# Mutating a minibinder against methylated-DNA--protein-cysteine methyltransferase

The target is a bacterial methylated-DNA--protein-cysteine methyltransferase.

Target sequence: MPAPVIVHTVIDSPVGPLMLGAVGDALCLCGFADHANSAPRSLARLRKLTGLPAHEGASAVLEEAARQLRDYFAGRSKRFDLPLKPIGTDFQQRTWRALQTIPHGETISYRQLAERIGHPRATRAAGLANGANPLAVIIPCHRVIAADGSLGGFGAGPAVKRRLLALEGVLVS

Starting binder sequence: DEEEEDDELLQAIADLLYKNGSDEDPDLMEGLDPSSPKFKKFKRLMKKKYKSFEEMAKDPEAYEELLKIAR

Backbone model:
């Protein structure tokens, strides 16, 4: 068996370059390559948690993720069908699974996210888990906003979050 | 009840991590997981020292204890 590695690549998008990363046949990373708090942070965390070396390259799952992302940004698709393996704690994984239940074009609040993961009094903890999402865009952490309608945080900053929401038909102030 | 306590502790730990700029440290993220031994140990220690987890979240020494457990 070949030794496992993290294979990554960068693709262009209307909202900036996206780094994609995979281990084997599963996508483990999608983030904004030009924002330190997005792809670089997620790659560093993935390396630490797996202990695996990372190499630029290609793979079937990366090519398919790139295709689906291009379809998403073009408005041709509203969903992703990819083998995902976001790596994190049980609490983080529960949060990321709950994010995947938020439909394209809809938002929930951070309180509603905490409720969906079974921890209704832990809104800040849910928010931190949301911000730790290693698969931006694909796992829709951008669909969580503050109860007052303001954007809240996002690793690639508020302008990118607003643009993702606008692509989905959601206007936020 | 124990589930409400876990939520209150999760919120308090998240507040401590946010205040101290440690919200991205994977080792400290084990403290945000009720199933982890680190969370359970921290819960035990903090329940002995503080009347509430809200009070705990305001005390810099609680953050130092969290760091000790994370190591």
């Amino acid at each position: 068996m070949p030794a496992p590695v993290i294979v990554h690549t960068v693709i262009d998008s209307p909202v900036g370059p996206l780094m994609l990363g995979a281990v084997g046949d599963a996508l483990c990373l999608c983030g904004f390559a030009d924002h330190a708090n997005s792809a670089p942070r997620s790659l560093a965390r993935l390396r630490k948690l797996t202990g695996l070396p990372a190499h630029e390259g290609a793979s079937a799952v990366l090519e398919e993720a790139a295709r689906q992302l291009r379809d998403y940004f073009a408005g041709r698709s509203k969903r992703f069908d990819l083998p995902l393996k976001p790596i994190g704690t049980d609490f983080q994984q529960r949060t990321w699974r709950a994010l995947q239940t938020i439909p394209h074009g809809e938002t929930i609040s951070y309180r509603q996210l905490a409720e969906r993961i079974g921890h209704p009094r832990a809104t800040r903890a849910a928010g931190l888990a949301n911000g730790a999402n290693p698969l931006a865009v694909i796992i829709p952490c951008h669909r969580v906003i503050a109860a007052d309608g303001s954007l809240g945080g996002f690793g690639a900053g508020p302008a990118v979050k607003r643009r993702l929401l606008a692509l989905e038909g959601v206007l936020v102030s | 009840d124990e589930e409400e306590e876990d939520d209150e502790l999760l919120q308090a730990i998240a507040d401590l991590l946010y205040k101290n700029g440690s919200d991205e440290d994977p080792d400290l993220m084990e403290g945000l997981d009720p199933s982890s031994p680190k969370f359970k140990k921290f819960k035990r220690l903090m329940k002995k020292k503080y009347k509430s987890f809200e009070e705990m979240a305001k005390d810099p020494e609680a953050y130092e204890e969290l760091l000790k457990i994370a190591r």

All structures and binding effects described here are computed, not measured in a laboratory.

## Trial 1: E4I+D27S+M29L

What does E4I+D27S+M29L do to the starting binder?

Prediction: The modelled interface deteriorates sharply. Binder E4 in helix 1 and D27 in helix 2 form salt bridges with target R121 and K48, while M29 only grazes the target. The variant cannot be placed reliably, possibly because isoleucine and serine lack the charge those bridges need. The starting design remains the parent.

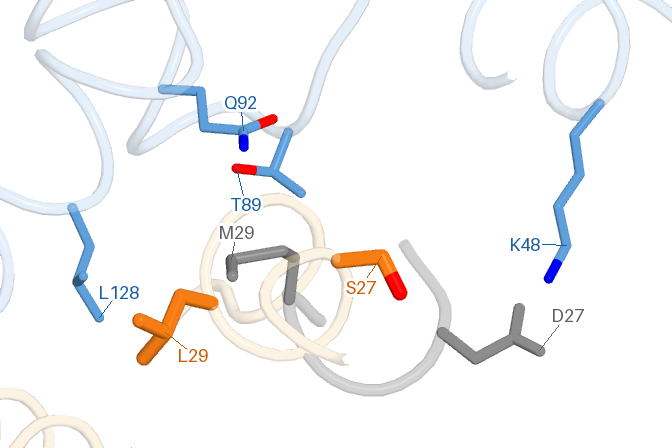
M29L and D27S overlaid on the parent's pose near target K48, T89, Q92 and L128, with old side chains gray, new ones orange and target residues blue. These views use one predicted model apiece and draw its polar contacts as dashes; the description keeps to bonds found in a majority of the models.

## Trial 2: Y18F+E24D

How does the binder respond to Y18F+E24D?

Prediction: The pair is predicted to be highly advantageous and becomes the parent. In helix 1, F18 rests against target R124 as tyrosine did, so the hydroxyl appears dispensable. The shorter loop residue D24 still touches target R41 but loses the salt bridge. These contacts do not explain the gain, and neither mutation is tested alone.

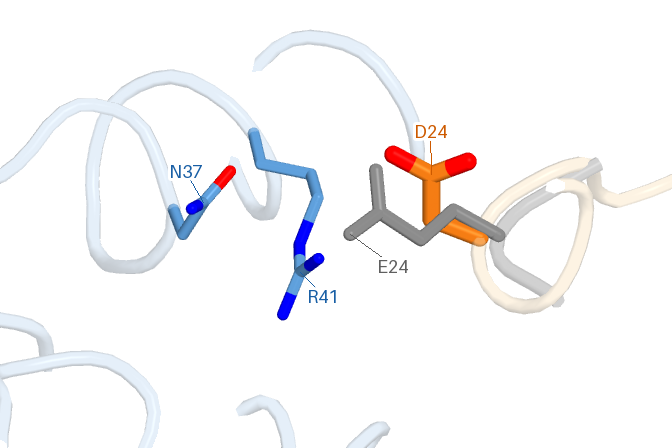
E24D beside target N37 and R41.

## Trial 3: D7N+E30M

What follows from D7N+E30M?

Prediction: Binding is predicted to weaken greatly, so the parent stays. Binder D7 in helix 1 hydrogen-bonds to target H119 and the backbone of R121, and E30 merely brushes target T89. Neither replacement holds a lasting contact. The pose shifts, and binder D33 loses its hold on target D90 and F91.

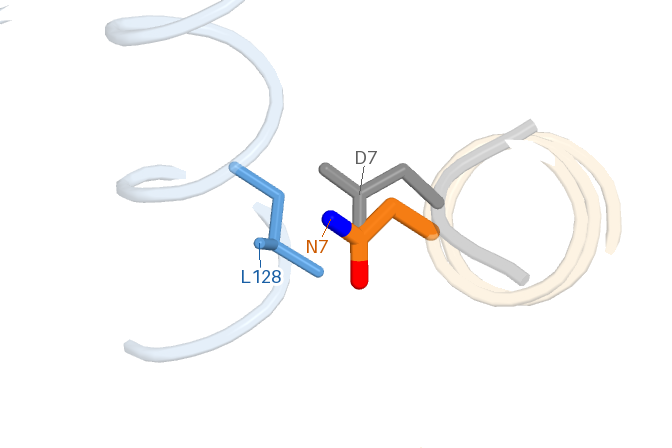
D7N, with the old binder overlaid on the new pose and target L128 drawn.

## Trial 4: D7E+P26M+L32M

How does D7E+P26M+L32M compare with the parent?

Prediction: It is predicted to be severely deleterious and is dropped. Besides lengthening D7, it puts flexible methionines in place of binder P26, which lies against target R45, and L32, which meets target A125 and L128. No dependable pose emerges, suggesting that shape matters even when charge and hydrophobicity are preserved.

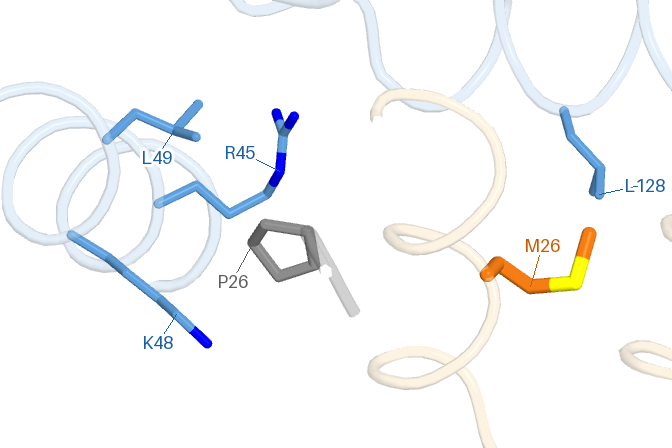
P26M overlaid on the parent's pose near target R45, K48, L49 and L128.

## Trial 5: L17V+F18W

What happens with L17V+F18W in helix 1?

Prediction: The modelled interface deteriorates badly, and the parent is retained. Binder L17 touches target L128, and F18 touches R124. Valine has less reach and suits helices less well, while tryptophan needs more room. Either could matter, but the variant's placement is too uncertain to tell.

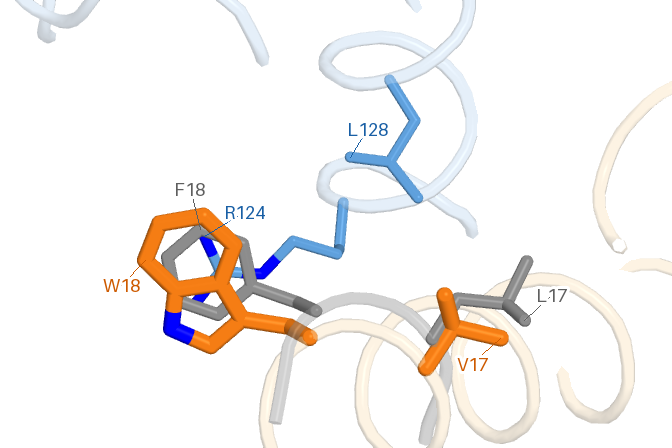
F18W and L17V overlaid on the parent's pose near target R124 and L128.

## Trial 6: M29N+E30T+D33Q

What is the effect of M29N+E30T+D33Q?

Prediction: The combination is predicted to be very damaging and is discarded. Binder M29 now lies against target L128, a poor partner for polar asparagine, while E30 is peripheral. Loop residue D33 touches target T89 and F91 and hydrogen-bonds to the backbone of D90. Glutamine removes a like charge near D90, yet the variant finds no convincing pose.

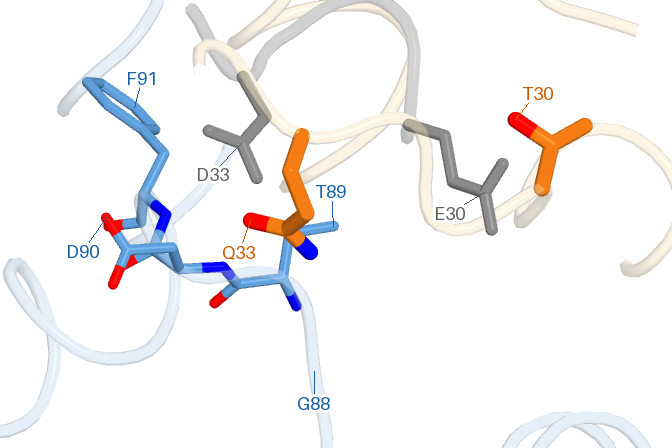
D33Q and E30T overlaid on the parent's pose near target G88, T89, D90 and F91.

## Trial 7: E8Q+D33R

How does E8Q+D33R fare?

Prediction: It is predicted to weaken binding substantially, leaving the parent in place. Glutamine removes the charge behind binder E8's salt bridge with target R121. Arginine at 33 could in principle attract target D90, but it cannot accept a backbone hydrogen bond as aspartate can. The variant's position on the target is unresolved.

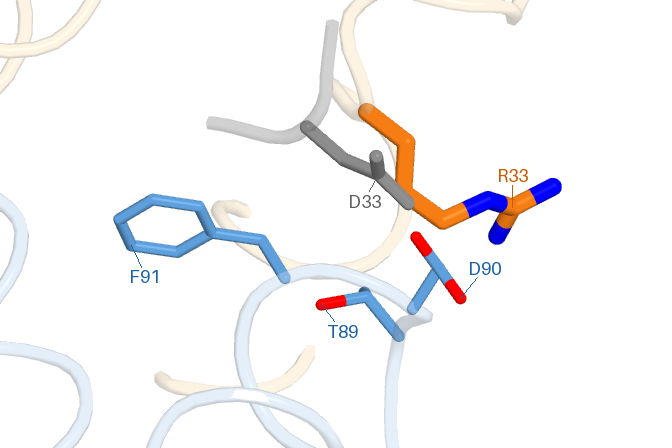
D33R overlaid on the parent's pose near target T89, D90 and F91.

## Trial 8: E5N

What does E5N do in helix 1?

Prediction: This mutation is predicted to be deleterious and is not kept. Binder E5 has no persistent contact, and N5 only skims target R121. Binder D7 gains contact with target A122, but E4 loses its salt bridge with R121. Less negative charge near that arginine may account for the decline.

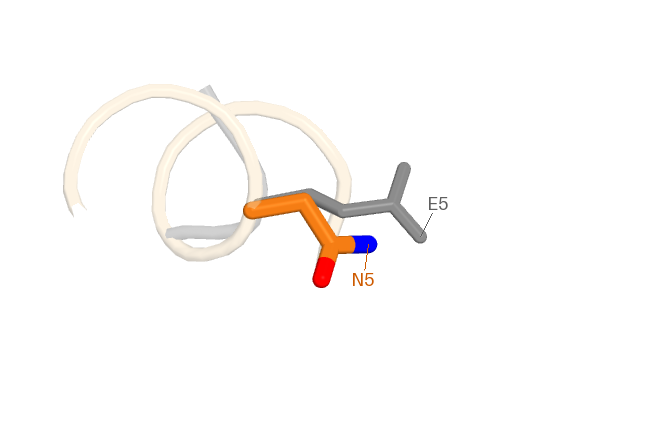
E5N, with no target residue near enough to draw.

## Trial 9: E64K

How does the charge reversal E64K in helix 5 affect the design?

Prediction: The modelled interface deteriorates markedly, so the parent stands. Neither side chain engages the target, yet binder L10 loses target F91 and binder P26 loses target R45. Added positive charge may be unwelcome near this arginine-rich site, though the contacts offer no direct explanation.

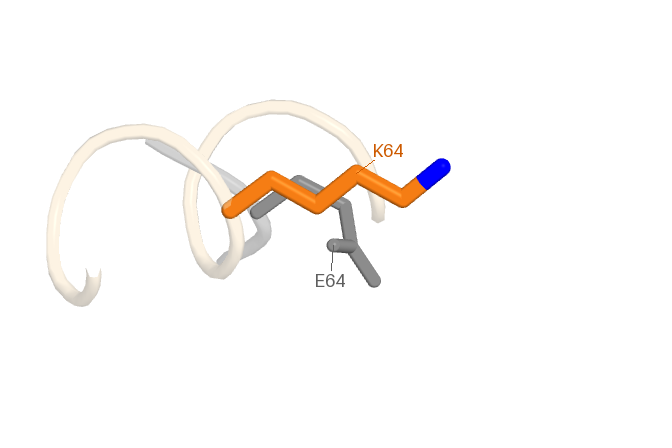
E64K, with no target residue near enough to draw.

## Trial 10: L9A+G31L+K51P

What comes of L9A+G31L+K51P?

Prediction: The set is predicted to be beneficial and becomes the parent. None of these positions, in helix 1, helix 2 and a loop respectively, holds a target contact before or after. Binder D7 gains target A122, and M29 moves from target L128 to Q92. The effect may act through the binder's own fold, and no single mutation can be credited.

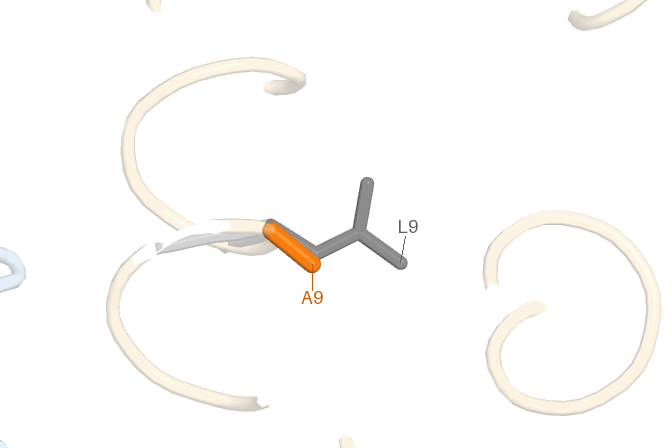
L9A, with no target residue near enough to draw.

## Trial 11: S22G

What changes with the loop mutation S22G?

Prediction: The modelled interface improves, and this variant is the new parent. Position 22 stays clear of the target, but binder D23 gains a backbone hydrogen bond to target R45, and D24 gains a salt bridge with it. Binder M29 returns from target Q92 to L128. Glycine's backbone freedom plausibly lets the acidic loop settle against R45.

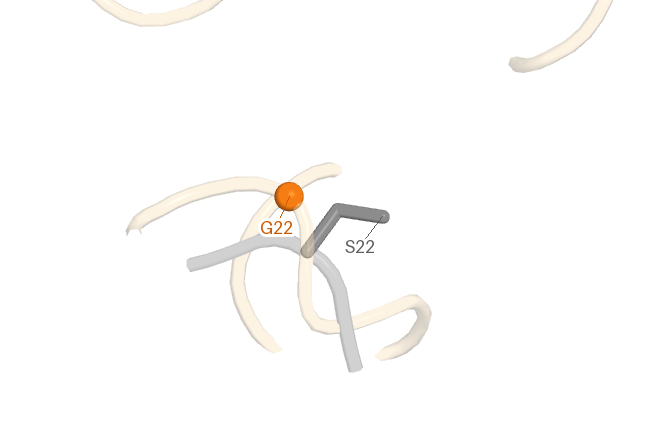
S22G, with no target residue near enough to draw.

## Trial 12: E8Y+D24W+D33R

How does E8Y+D24W+D33R perform?

Prediction: It is predicted to be highly damaging and is set aside. Binder Y8 touches target R121, which E8 does not steadily reach in this parent. W24 keeps contact with target R41 but forfeits the salt bridges to R41 and R45. R33 touches target T89 and D90 without the backbone hydrogen bond, and binder S35 loses its bond to D90. The new contacts apparently cannot replace these polar ones.

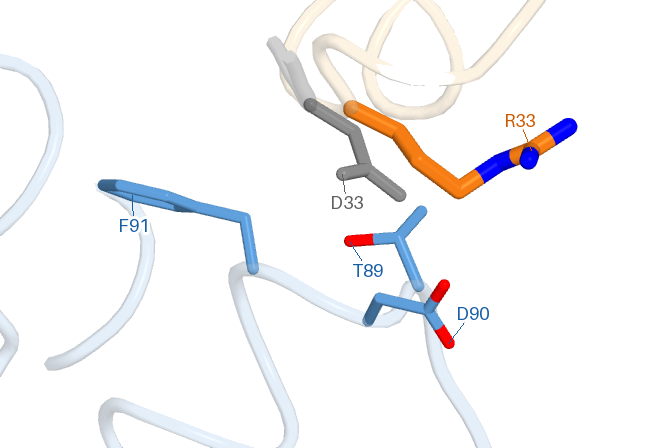
D33R beside target T89, D90 and F91.

## Trial 13: D15S+P34R

What is the result of D15S+P34R?

Prediction: Binding is predicted to weaken considerably, and the parent is unchanged. In helix 1, neutral S15 gives up D15's salt bridge and hardly reaches target R124, which binder F18 also leaves. In the loop, P34 sits against target F91, whereas R34 meets H119. The S35 bond to target D90 disappears too, perhaps because proline helps shape this loop.

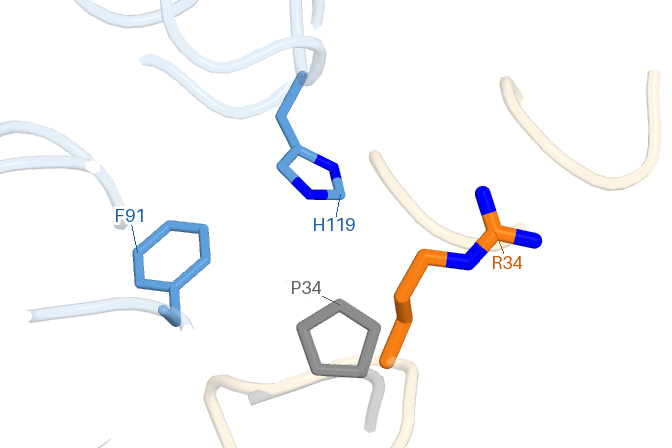
P34R beside target F91 and H119.

## Trial 14: D27E+L32F+P34I

Where does D27E+L32F+P34I leave the design?

Prediction: These mutations are predicted to be strongly deleterious and are not adopted. They enlarge binder residues facing target K48 (D27), A125 and L128 (L32), and F91 (P34). The variant has no trustworthy pose. Crowding is possible, but the cause cannot be assigned.

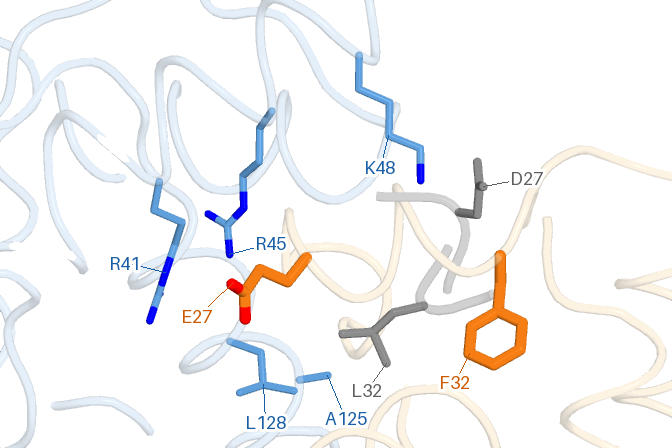
D27E and L32F overlaid on the parent's pose near target R41, R45, K48, A125 and L128.

## Trial 15: D7Y+L32E

What does D7Y+L32E do?

Prediction: The modelled interface deteriorates steeply, so the parent carries on. Binder Y7 touches target F91 and H119 and hydrogen-bonds to R94, but loses D7's bonds to H119 and R121. Binder L10 trades target H119 and A122 for F91 and A125, suggesting that helix 1 slides. E32 loses target A125 and sets a charge against nonpolar L128.

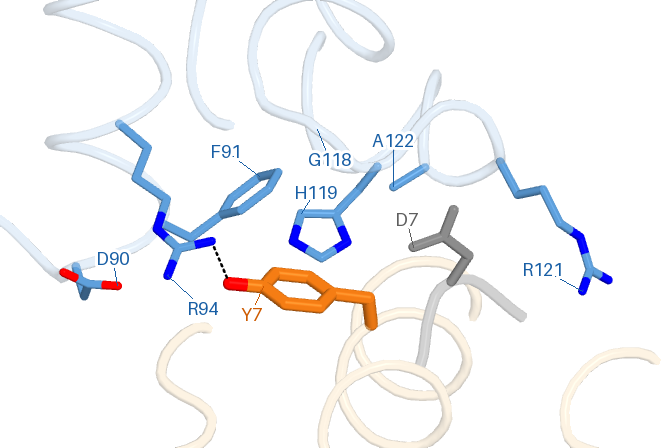
D7Y among target D90, F91, R94, G118, H119, R121 and A122.

## Trial 16: Q11H

How does Q11H in helix 1 affect the design?

Prediction: It is predicted to be damaging and is passed over. Binder Q11 lies against target A122 and R124 and hydrogen-bonds to the backbone of T123 and R124. Histidine makes only glancing contacts, and binder F18 loses R124. The ring probably cannot reproduce the reach and geometry of glutamine's amide.

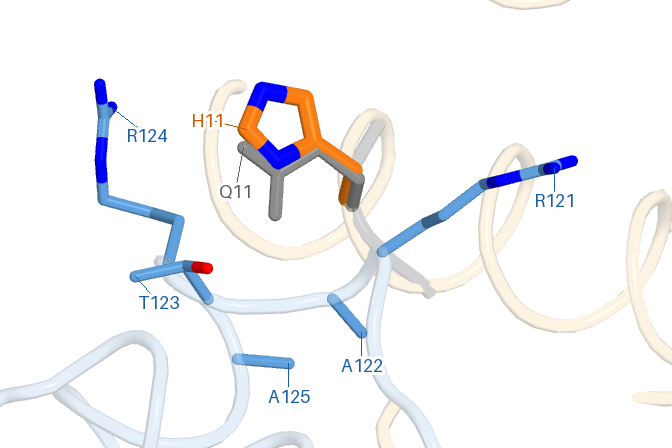
Q11H beside target R121, A122, T123, R124 and A125.

## Trial 17: D25E+P34I

What follows from the loop mutations D25E+P34I?

Prediction: The pair is predicted to weaken binding greatly, and the parent stays. Binder D25 forms a salt bridge with target K48, which E25 loses despite its identical charge. I34 meets target R124 instead of F91. Binder P26, D27 and L32 lose target R45, K48 and A125 respectively, suggesting that the whole segment is displaced.

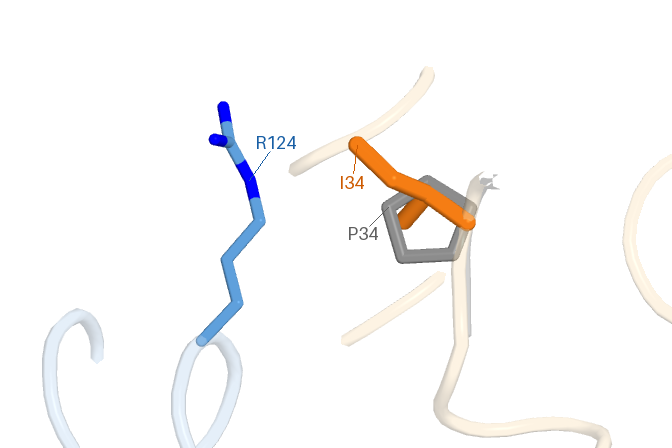
P34I, with the old binder overlaid on the new pose and target R124 drawn.

## Trial 18: D7H+E8D+D25E

How does D7H+E8D+D25E compare with the parent?

Prediction: It is predicted to be severely deleterious and is not carried forward. Binder H7 touches target H119 and P120 without D7's hydrogen bonds, and E25 again lacks the bridge to target K48. D8 gains a salt bridge with target R121, apparently too little to compensate. Binder M29 and L32 also lose target L128 and A125 respectively.

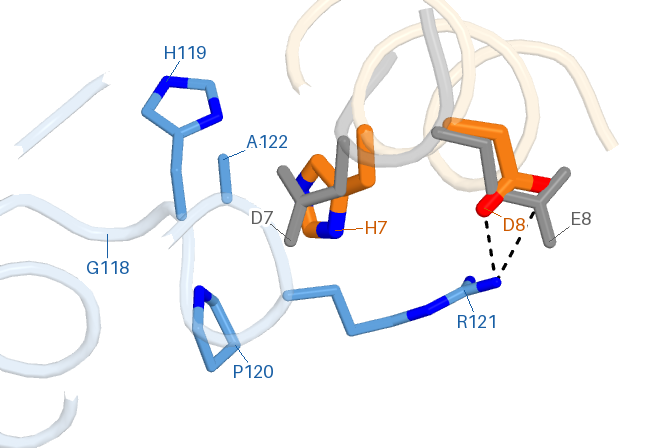
D7H and E8D near target G118, H119, P120, R121 and A122.

## The resulting design

The best design comes from trial 11 and carries L9A+Y18F+S22G+E24D+G31L+K51P. Its interface is confidently modelled, and it is predicted to bind far better than the starting design.

Final binder sequence: DEEEEDDEALQAIADLLFKNGGDDDPDLMELLDPSSPKFKKFKRLMKKKYPSFEEMAKDPEAYEELLKIAR

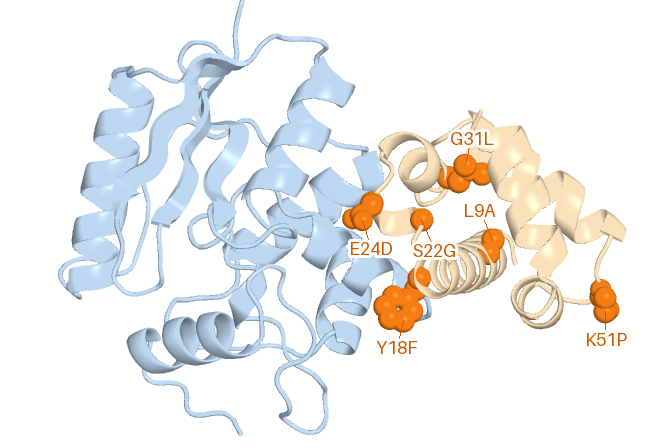
The whole final complex, with the target pale blue, the binder pale orange and side chains that differ from the start as orange spheres.

## What this target wants from a binder

The predictions favor an acidic binder facing this basic site. In helix 1, binder E4 and D15 pair with target R121 and R124, while D7 and Q11 supply hydrogen bonds along target H119 to R124. Nonpolar L10, A14 and F18 cover the same stretch and A125. Further on, binder D23, D24, D25 and D27 engage target R41, R45 and K48, with P26 nestled alongside and glycine preferred at 22.

The models also favor nonpolar M29 and L32 against target L128, and D33, P34 and S35 against target T89 to F91. Every variant altering D7, L32, D33 or P34 is predicted to be much worse, although each includes other mutations.

The predictions argue against removing acidic residues, even at positions 5 and 64, which lack direct contacts. They also disfavor replacing Q11 with histidine, lengthening interface aspartates to glutamate, and trading hydrogen bonds or salt bridges for bulk.